# Substitutions in a minibinder against a pyridoxamine 5'-phosphate oxidase family protein

The target is a pyridoxamine 5'-phosphate oxidase family protein from Halorubellaceae.

Target sequence: MADVRSVSLTATEIEGFLGDGGTGVLAVARDDEPYAFPVSYGFDADDGEFYLRLGYDDDSAKAAFVDEPCPAQLVVYEEATDGDGSLDIKSVVATGDLVRIPKDELTPEDVERLGKARTPEFEVWEQAKADIEFTVNKLVPESITGRRNVSERADSSV

Starting binder sequence: VRFRSRSEAEEFEEELAEARRNIARILFGGDPKDPNSEDGRIAIRLLREAARRIFERFRRRRRRRR

This is the structural model for those sequences.
């Protein structure tokens, strides 16, 4: 049985894990109703802020969160097997407010940060993308915490 | 206009093209917009500002070459 421990990541380790951007799960809530969905994000390490491009149709539940700040969490999780067979699990949770950036207030820096989230769109549906509206949002964290498991490799038979 | 460094000009154009694609993707989902529309004017502003930033980076490279 592997000895599994969870340790906090330092600020430097968090920045290294997030890099300039990646993928994660954005969780939002309104009136105690949670809603979560996958996103691509850009990360600005200097300000500790995340940049998101959110797509939704006119009736999507996400539309209720677009125009006003709302509490949100971004969860970034990675699982990898090291060369010695050890399972390396890292996660980062950013907690704060999700705010919209109006298009006419975007800066070239904002566009660059969003451009670092170059992963393909998560949606692989055959719906026409012309019916999907996009907003640019920023997650302004009150906290960013990271964890890493320290363990021996788990046997694939377990 | 005369090009002193073909490689430099090609790099500038490639970076500018990438900025243009990012602006289109972020603002319009990749769809082109009428340059006289509000979205088109925003895109032109952002592209002009991106071009200035790219040019400044090439200027700093010239200062380091001796």
């Amino acid at each position: 049985m592997a000895d599994v421990r969870s340790v906090s990541l330092t600020a430097t380790e968090i920045e290294g894990f997030l890099g300039d951007g990646g993928t994660g799960v954005l969780a939002v809530a309104r009136d105690d109703e949670p809603y979560a969905f996958p996103v691509s994000y850009g990360f600005d390490a200097d300000d500790g802020e995340f940049y998101l491009r959110l797509g939704y149709d006119d009736d999507s539940a996400k539309a209720a969160f677009v125009d006003e700040p709302c509490p949100a969490q971004l969860v970034v999780y990675e699982e990898a097997t090291d060369g010695d067979g050890s399972l390396d699990i890292k996660s980062v949770v950013a907690t704060g407010d999700l705010v919209r950036i109006p298009k006419d207030e975007l800066t070239p820096e904002d566009v660059e940060r969003l451009g670092k989230a170059r992963t393909p769109e998560f949606e692989v549906w055959e719906q026409a993308k012309a019916d999907i509206e996009f907003t640019v949002n920023k997650l302004v964290p009150e906290s960013i915490t990271g964890r890493r498991n320290v363990s021996e490799r788990a046997d694939s038979s377990v | 206009v005369r090009f002193r460094s073909r490689s430099e000009a090609e790099e500038f154009e490639e970076e500018l093209a990438e900025a243009r694609r990012n602006i289109a993707r972020i603002l319009f989902g990749g769809d082109p917009k009428d340059p006289n529309s509000e979205d088109g004017r925003i895109a032109i502003r952002l592209l002009r500002e991106a071009a200035r930033r790219i040019f400044e980076r090439f200027r700093r490279r010239r200062r380091r070459r001796r």

All structures and binding effects described here are evaluated in silico, and none is measured.

## Design 1: R53K

In the starting design, which is the first reference, binder Arg53 in helix 2 packs against target Pro108 and Glu109 and forms a salt bridge with Glu112. The predicted affinity conferred by R53K roughly equals that of the reference. Lysine keeps both packing contacts and pairs with Glu109 instead, so one salt bridge probably compensates for the other. The substitution is not retained.

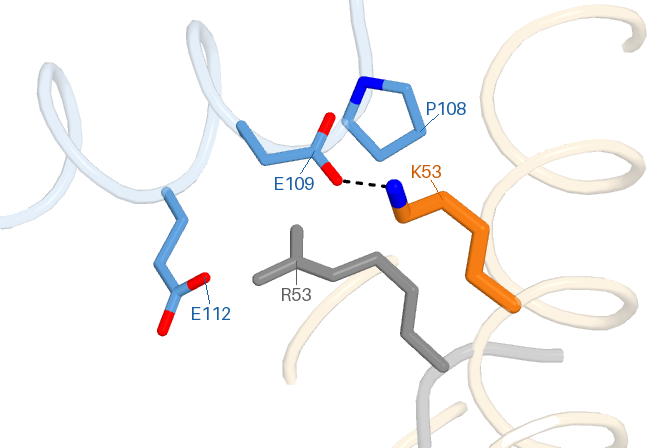
R53K near target Pro108, Glu109 and Glu112, with the old side chain in gray, the new one in orange and target residues in blue. Dashes in these pictures mark polar contacts in a single prediction; some don't hold up in repeat predictions, and the text doesn't count them.

## Design 2: R45M

Binder Arg45, in helix 2, hydrogen-bonds to the backbone of target Leu106. When R45M is modeled, the stability of the complex is essentially unaffected. Methionine makes no persistent target contact, and binder Arg53 stops packing against target Glu109. The lone hydrogen bond appears to contribute little in this background, and the reference stands.

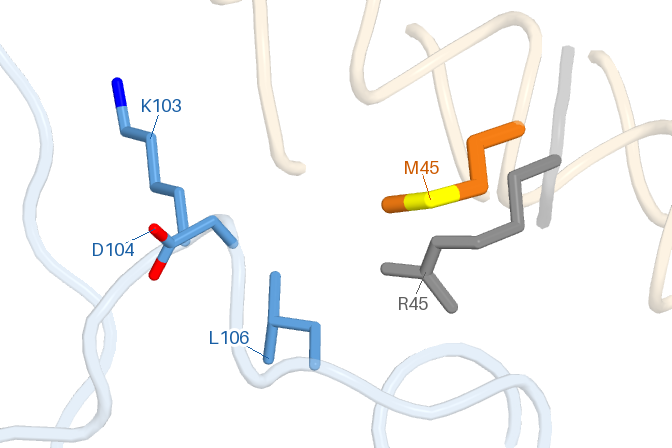
R45M with target Lys103, Asp104 and Leu106.

## Design 3: I23L and R45Y

I23L alters a helix 1 residue that rests against target Val111, while R45Y replaces the arginine bonded to the target's Leu106 backbone. The model suggests that the pair leaves affinity lower than before. No reliable binding arrangement emerges, so new contacts cannot be described or the loss assigned to either substitution. Neither is kept.

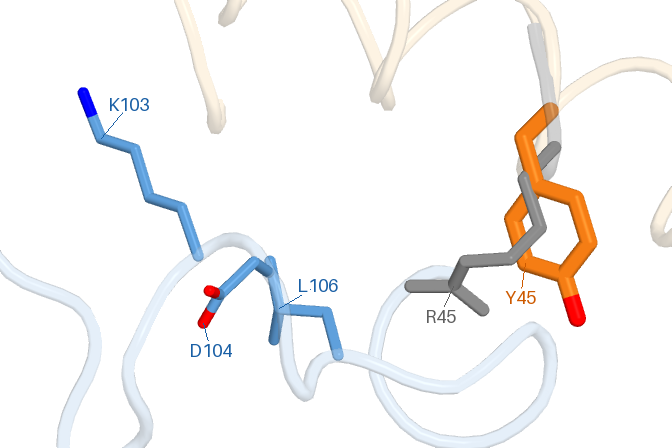
R45Y with target Lys103, Asp104 and Leu106.

## Design 4: L46M

Binder Leu46, in helix 2, packs against target Leu106, Thr107 and Val111. With L46M, the binder's predicted hold on the target is looser. The model again fails to place the binder with confidence. Methionine is hydrophobic but longer and more flexible, so this patch may prefer the compact, branched shape of leucine. Leu46 stays.

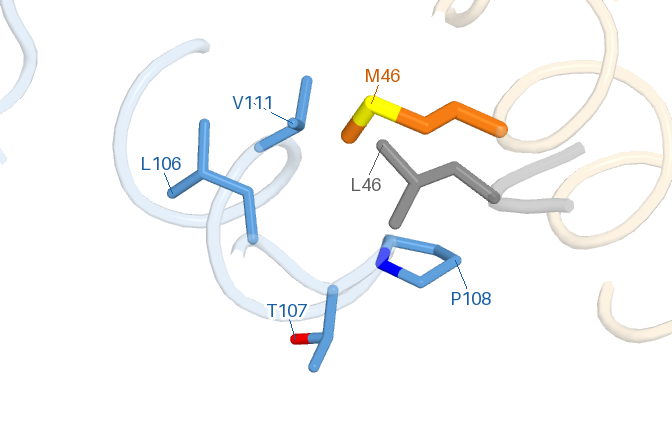
L46M with target Leu106, Thr107, Pro108 and Val111.

## Design 5: F28G

Phe28 lies in a binder loop and has no sustained contact with the target. The predicted affinity conferred by F28G exceeds that of the reference. Glycine only grazes target Phe134, and the salt bridge between binder Asp39 and target Lys103 disappears, so the contacts do not explain the gain. Removing a bulky ring or freeing the backbone may let the loop settle more favorably. This design becomes the reference.

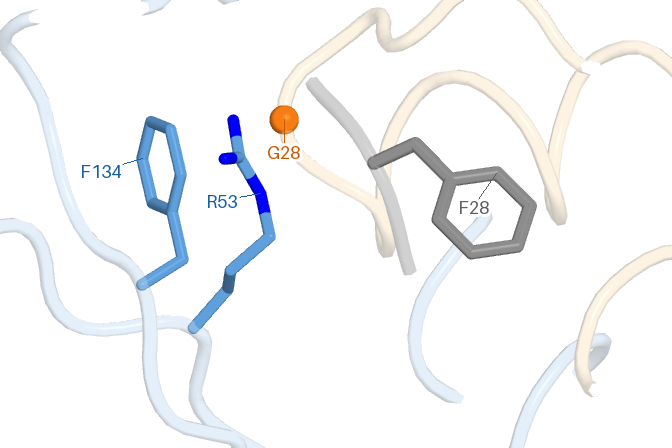
F28G with target Arg53 and Phe134.

## Design 6: I26E

Binder Ile26, in helix 1, packs against Val111 and Leu114 on a target helix. When I26E is modeled, the complex is strongly destabilized. No dependable pose is obtained. A carboxylate facing these two aliphatic side chains would give up water without gaining a polar partner, which probably accounts for the large loss. Isoleucine is retained.

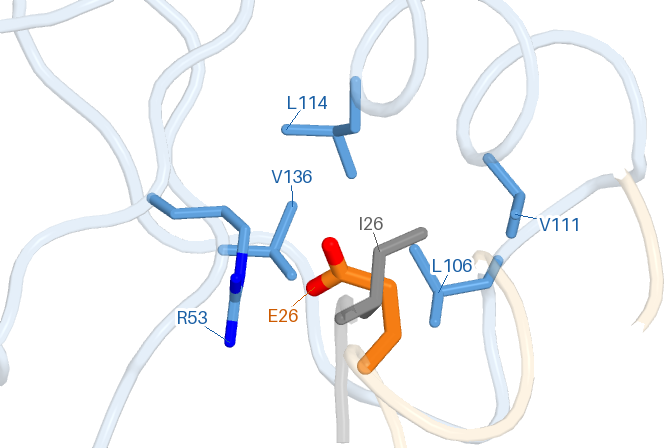
I26E with target Arg53, Leu106, Val111, Leu114 and Val136.

## Design 7: R25W

Binder Arg25, in helix 1, makes a backbone hydrogen bond with the target's Arg53, a strand residue. The model suggests that R25W leaves affinity higher than before. Tryptophan preserves that bond and packs against target Arg53, Leu114, Ala117, Arg118 and Glu123. Target Arg118 also gains a salt bridge with binder Glu18 and a hydrogen bond with binder Asn22, although it comes close to the like charge of binder Arg21.

The broad indole ring probably covers nonpolar surface that arginine leaves unused, and removing a positive charge near two target arginines may also help. R25W joins F28G in the reference.

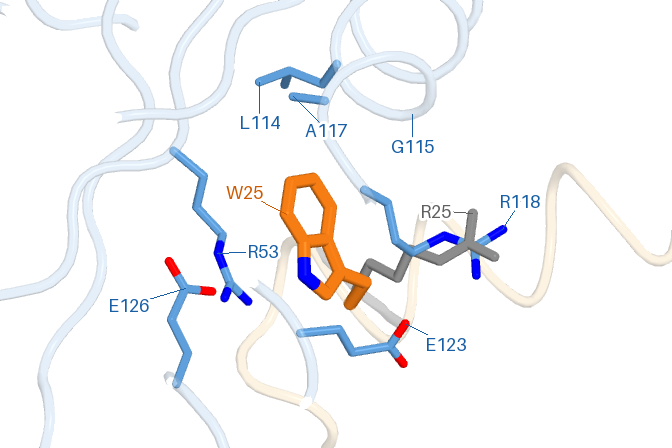
R25W with target Arg53, Leu114, Gly115, Ala117, Arg118, Glu123 and Glu126.

## Design 8: P32D and E49Q

P32D changes a binder loop residue with no lasting target contact, and E49Q changes a helix 2 residue that lies against target Pro108. The binder's predicted hold is neither appreciably tighter nor looser. Asp32 likewise makes no lasting contact, and Gln49 still packs against Pro108. That contact plausibly depends on side-chain length more than charge. Neither substitution is carried forward from this design.

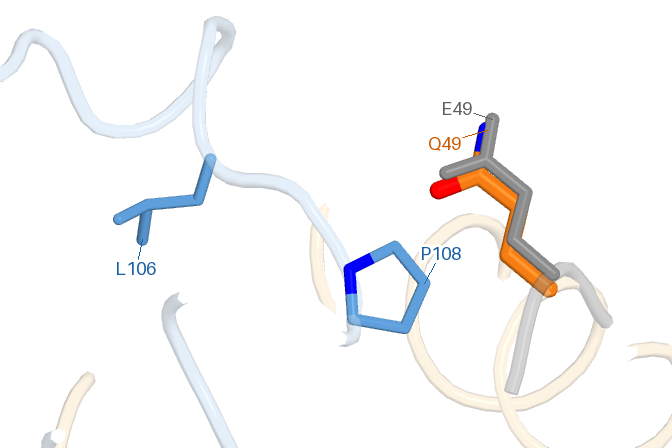
E49Q with target Leu106 and Pro108.

## Design 9: R45Y and L46K

In the current reference, binder Arg45 hydrogen-bonds to the backbone of both target Asp104 and Leu106, and binder Leu46 packs against Leu106, Thr107 and Val111. The predicted affinity conferred by R45Y with L46K trails far behind that of the reference.

Tyr45 makes no stable contact. Lys46 takes over the backbone hydrogen bonds and packs against Asp104 and Leu106, but abandons Thr107 and Val111. Binder Ile23 also loses target Val111, binder Arg53 loses its salt bridge with target Glu112, and an unfavorable approach of binder Glu38 to target Asp104 is relieved. Replacement hydrogen bonds seem unable to offset the lost packing, though this design cannot separate the two substitutions. Both are discarded.

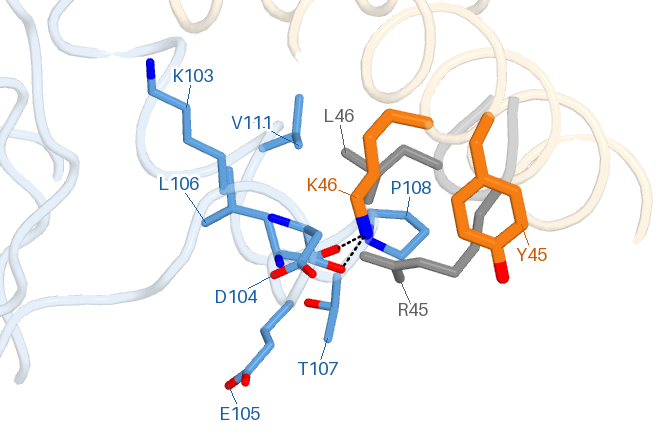
L46K and R45Y with target Lys103, Asp104, Glu105, Leu106, Thr107, Pro108 and Val111.

## Design 10: R45Y

Here only binder Arg45, with its hydrogen bonds to the target backbone at Asp104 and Leu106, is replaced. When R45Y is modeled alone, the complex is destabilized. Tyrosine merely brushes Leu106, and the likely cost is the missing backbone bonds. New contacts of binder Leu46 with target Pro108 and binder Arg57 with target Glu112 do not compensate. The loss is smaller than in design 9, implying that L46K adds harm there. The reference is unchanged.

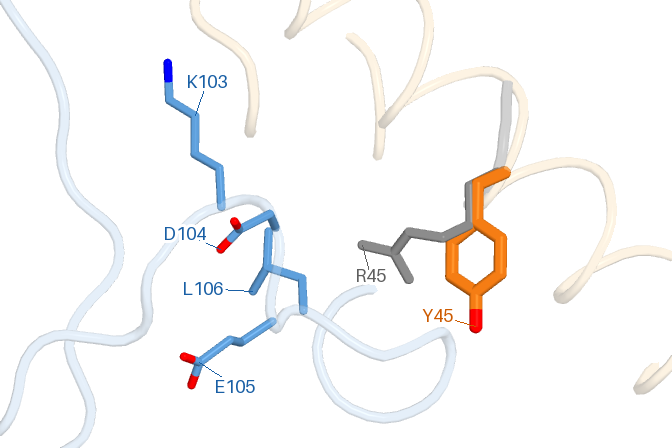
R45Y with target Lys103, Asp104, Glu105 and Leu106.

## Design 11: P32D and A50S

Binder Pro32 has no steady target partner, and Ala50, in helix 2, makes only glancing contact with target Pro108. The model suggests that P32D with A50S leaves affinity higher than before. Asp32 gains no partner and Ser50 is just as marginal as alanine, so the contacts offer no explanation. P32D also appears in the neutral design 8, but neither substitution is tested alone and the credit remains with the pair. Both enter the reference.

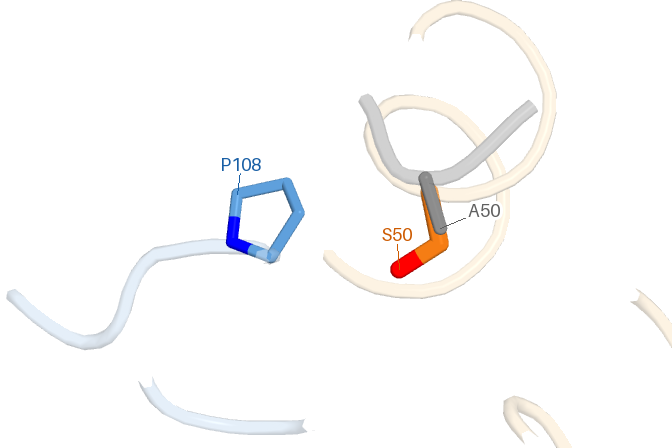
A50S with target Pro108.

## Design 12: I42N and L46M

In helix 2, binder Ile42 packs against target Lys103 and Asp104, and Leu46 against target Leu106, Thr107 and Val111. With I42N and L46M, the predicted hold is looser. Both new residues keep these partners, and Met46 additionally reaches Pro108, so the loss may reflect poorer fit rather than missing contacts. L46M is unfavorable by itself in design 4, which leaves the role of I42N uncertain. Neither is adopted.

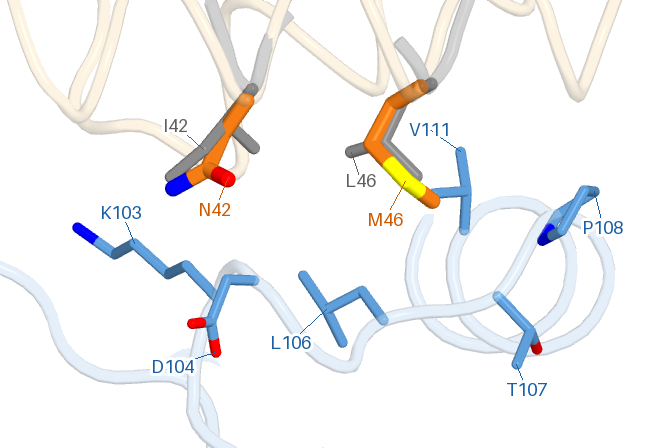
L46M and I42N with target Lys103, Asp104, Leu106, Thr107, Pro108 and Val111.

## Design 13: R45N

Binder Arg45 again starts out bonded to the backbone of target Asp104 and Leu106. The predicted affinity conferred by R45N trails that of the reference. Asparagine can donate hydrogen bonds but is probably too short to reach, and it makes no consistent contact. Given the tolerance of methionine in design 2, arginine may matter more once it also engages Asp104, or a long, flexible side chain may partly stand in for it. Arg45 is kept.

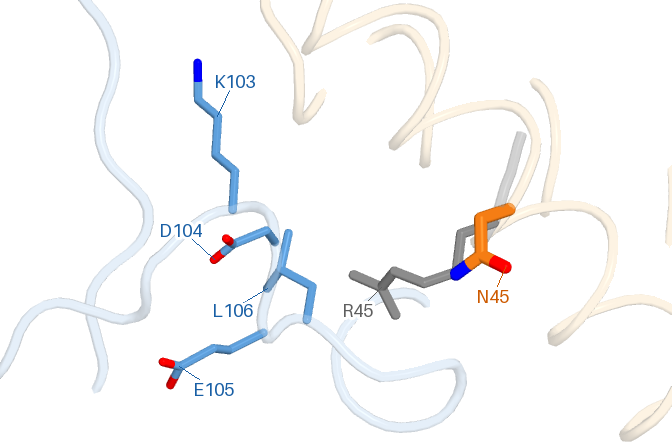
R45N with target Lys103, Asp104, Glu105 and Leu106.

## Design 14: N22D

Binder Asn22, in helix 1, packs against target Gly115 and hydrogen-bonds to Arg118. When N22D is modeled, the complex is about as stable as before. Aspartate keeps the Gly115 contact and turns the hydrogen bond into a salt bridge. The charge may add little because Arg118 already pairs with binder Glu18. The reference keeps asparagine.

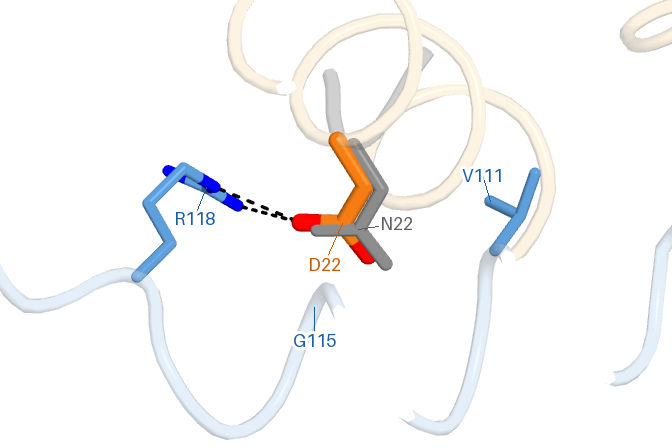
N22D with target Val111, Gly115 and Arg118.

## Design 15: N22L and I42F

N22L replaces the binder residue touching target Gly115 and Arg118, and I42F replaces the one touching target Lys103 and Asp104. The model suggests that the pair leaves affinity much lower than before. Leu22 packs against Val111 and Gly115 but cannot hydrogen-bond to Arg118. Phe42 keeps the partners of isoleucine, while binder Arg45 loses its bond to the Asp104 backbone. Lost polar contacts and added bulk are both plausible causes, and neither substitution is isolated. Both are dropped.

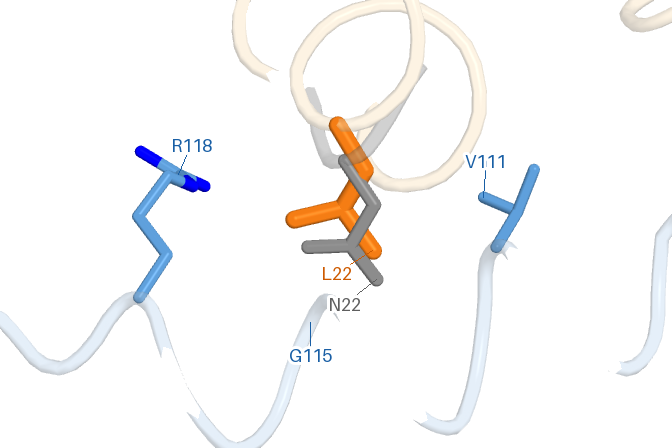
N22L with target Val111, Gly115 and Arg118.

## Design 16: R53Y

In the reference, binder Arg53 packs against target Glu109 and forms salt bridges with Glu109 and Glu112. With R53Y, the predicted hold on the target is tighter. Tyrosine gives up the salt bridges and packs against Pro108, Glu109 and Glu112, while binder Arg57 pairs with Glu112. A rigid ring lying across this helix may be worth more than the ion pairs of arginine or lysine. R53Y is retained.

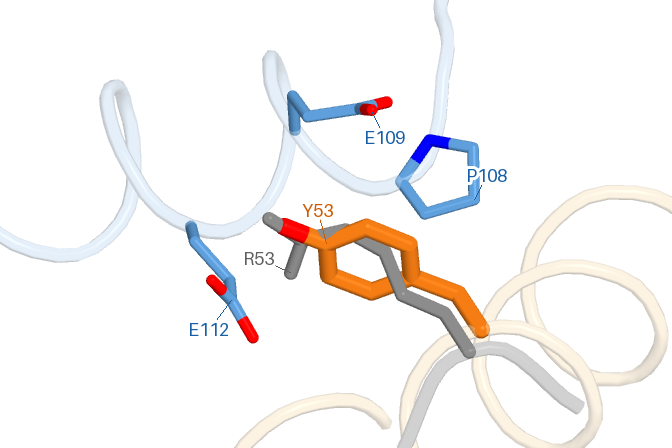
R53Y with target Pro108, Glu109 and Glu112.

## Final design and preferences of the target

Design 16 is the best overall and carries R25W, F28G, P32D, A50S and R53Y. It is predicted to bind far better than the starting design, with a confidently modeled interface.

Final binder sequence: VRFRSRSEAEEFEEELAEARRNIAWILGGGDDKDPNSEDGRIAIRLLRESARYIFERFRRRRRRRR

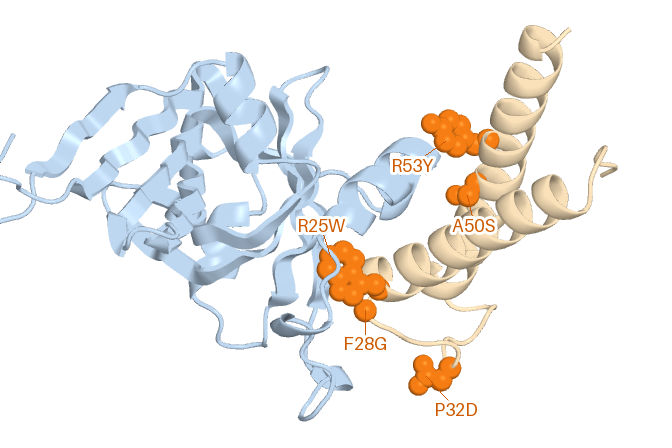
The final complex, with the target in pale blue, the binder in pale orange and side chains that differ from the start as orange spheres.

The predictions favor a hydrophobic center in which binder Ile23, Ile26 and Leu46 cover target Val111, with Ile26 extending to Leu114 and Leu46 to Leu106 and Thr107. They also favor aromatic rings on either side: Trp25 against target Arg53, Leu114, Ala117 and Arg118, and Tyr53 against target Pro108, Glu109 and Glu112.

Around this center, the model prefers arginine at binder position 45 to reach the target backbone at Lys103, Asp104 and Leu106, and accepts asparagine or aspartate at position 22 beside target Arg118. Binder Glu18 and Arg57 supply salt bridges to target Arg118 and Glu112, while binder Leu27 and Ile42 pack against target Lys103. Gly28 and the Asp32 and Ser50 pair are favored for reasons the contacts do not reveal.

The predictions argue against glutamate at binder position 26, methionine or probably lysine at 46, and tyrosine or asparagine at 45. Leucine at 22 or 23 and asparagine or phenylalanine at 42 also warrant caution, although each is disfavored only in combination with another substitution.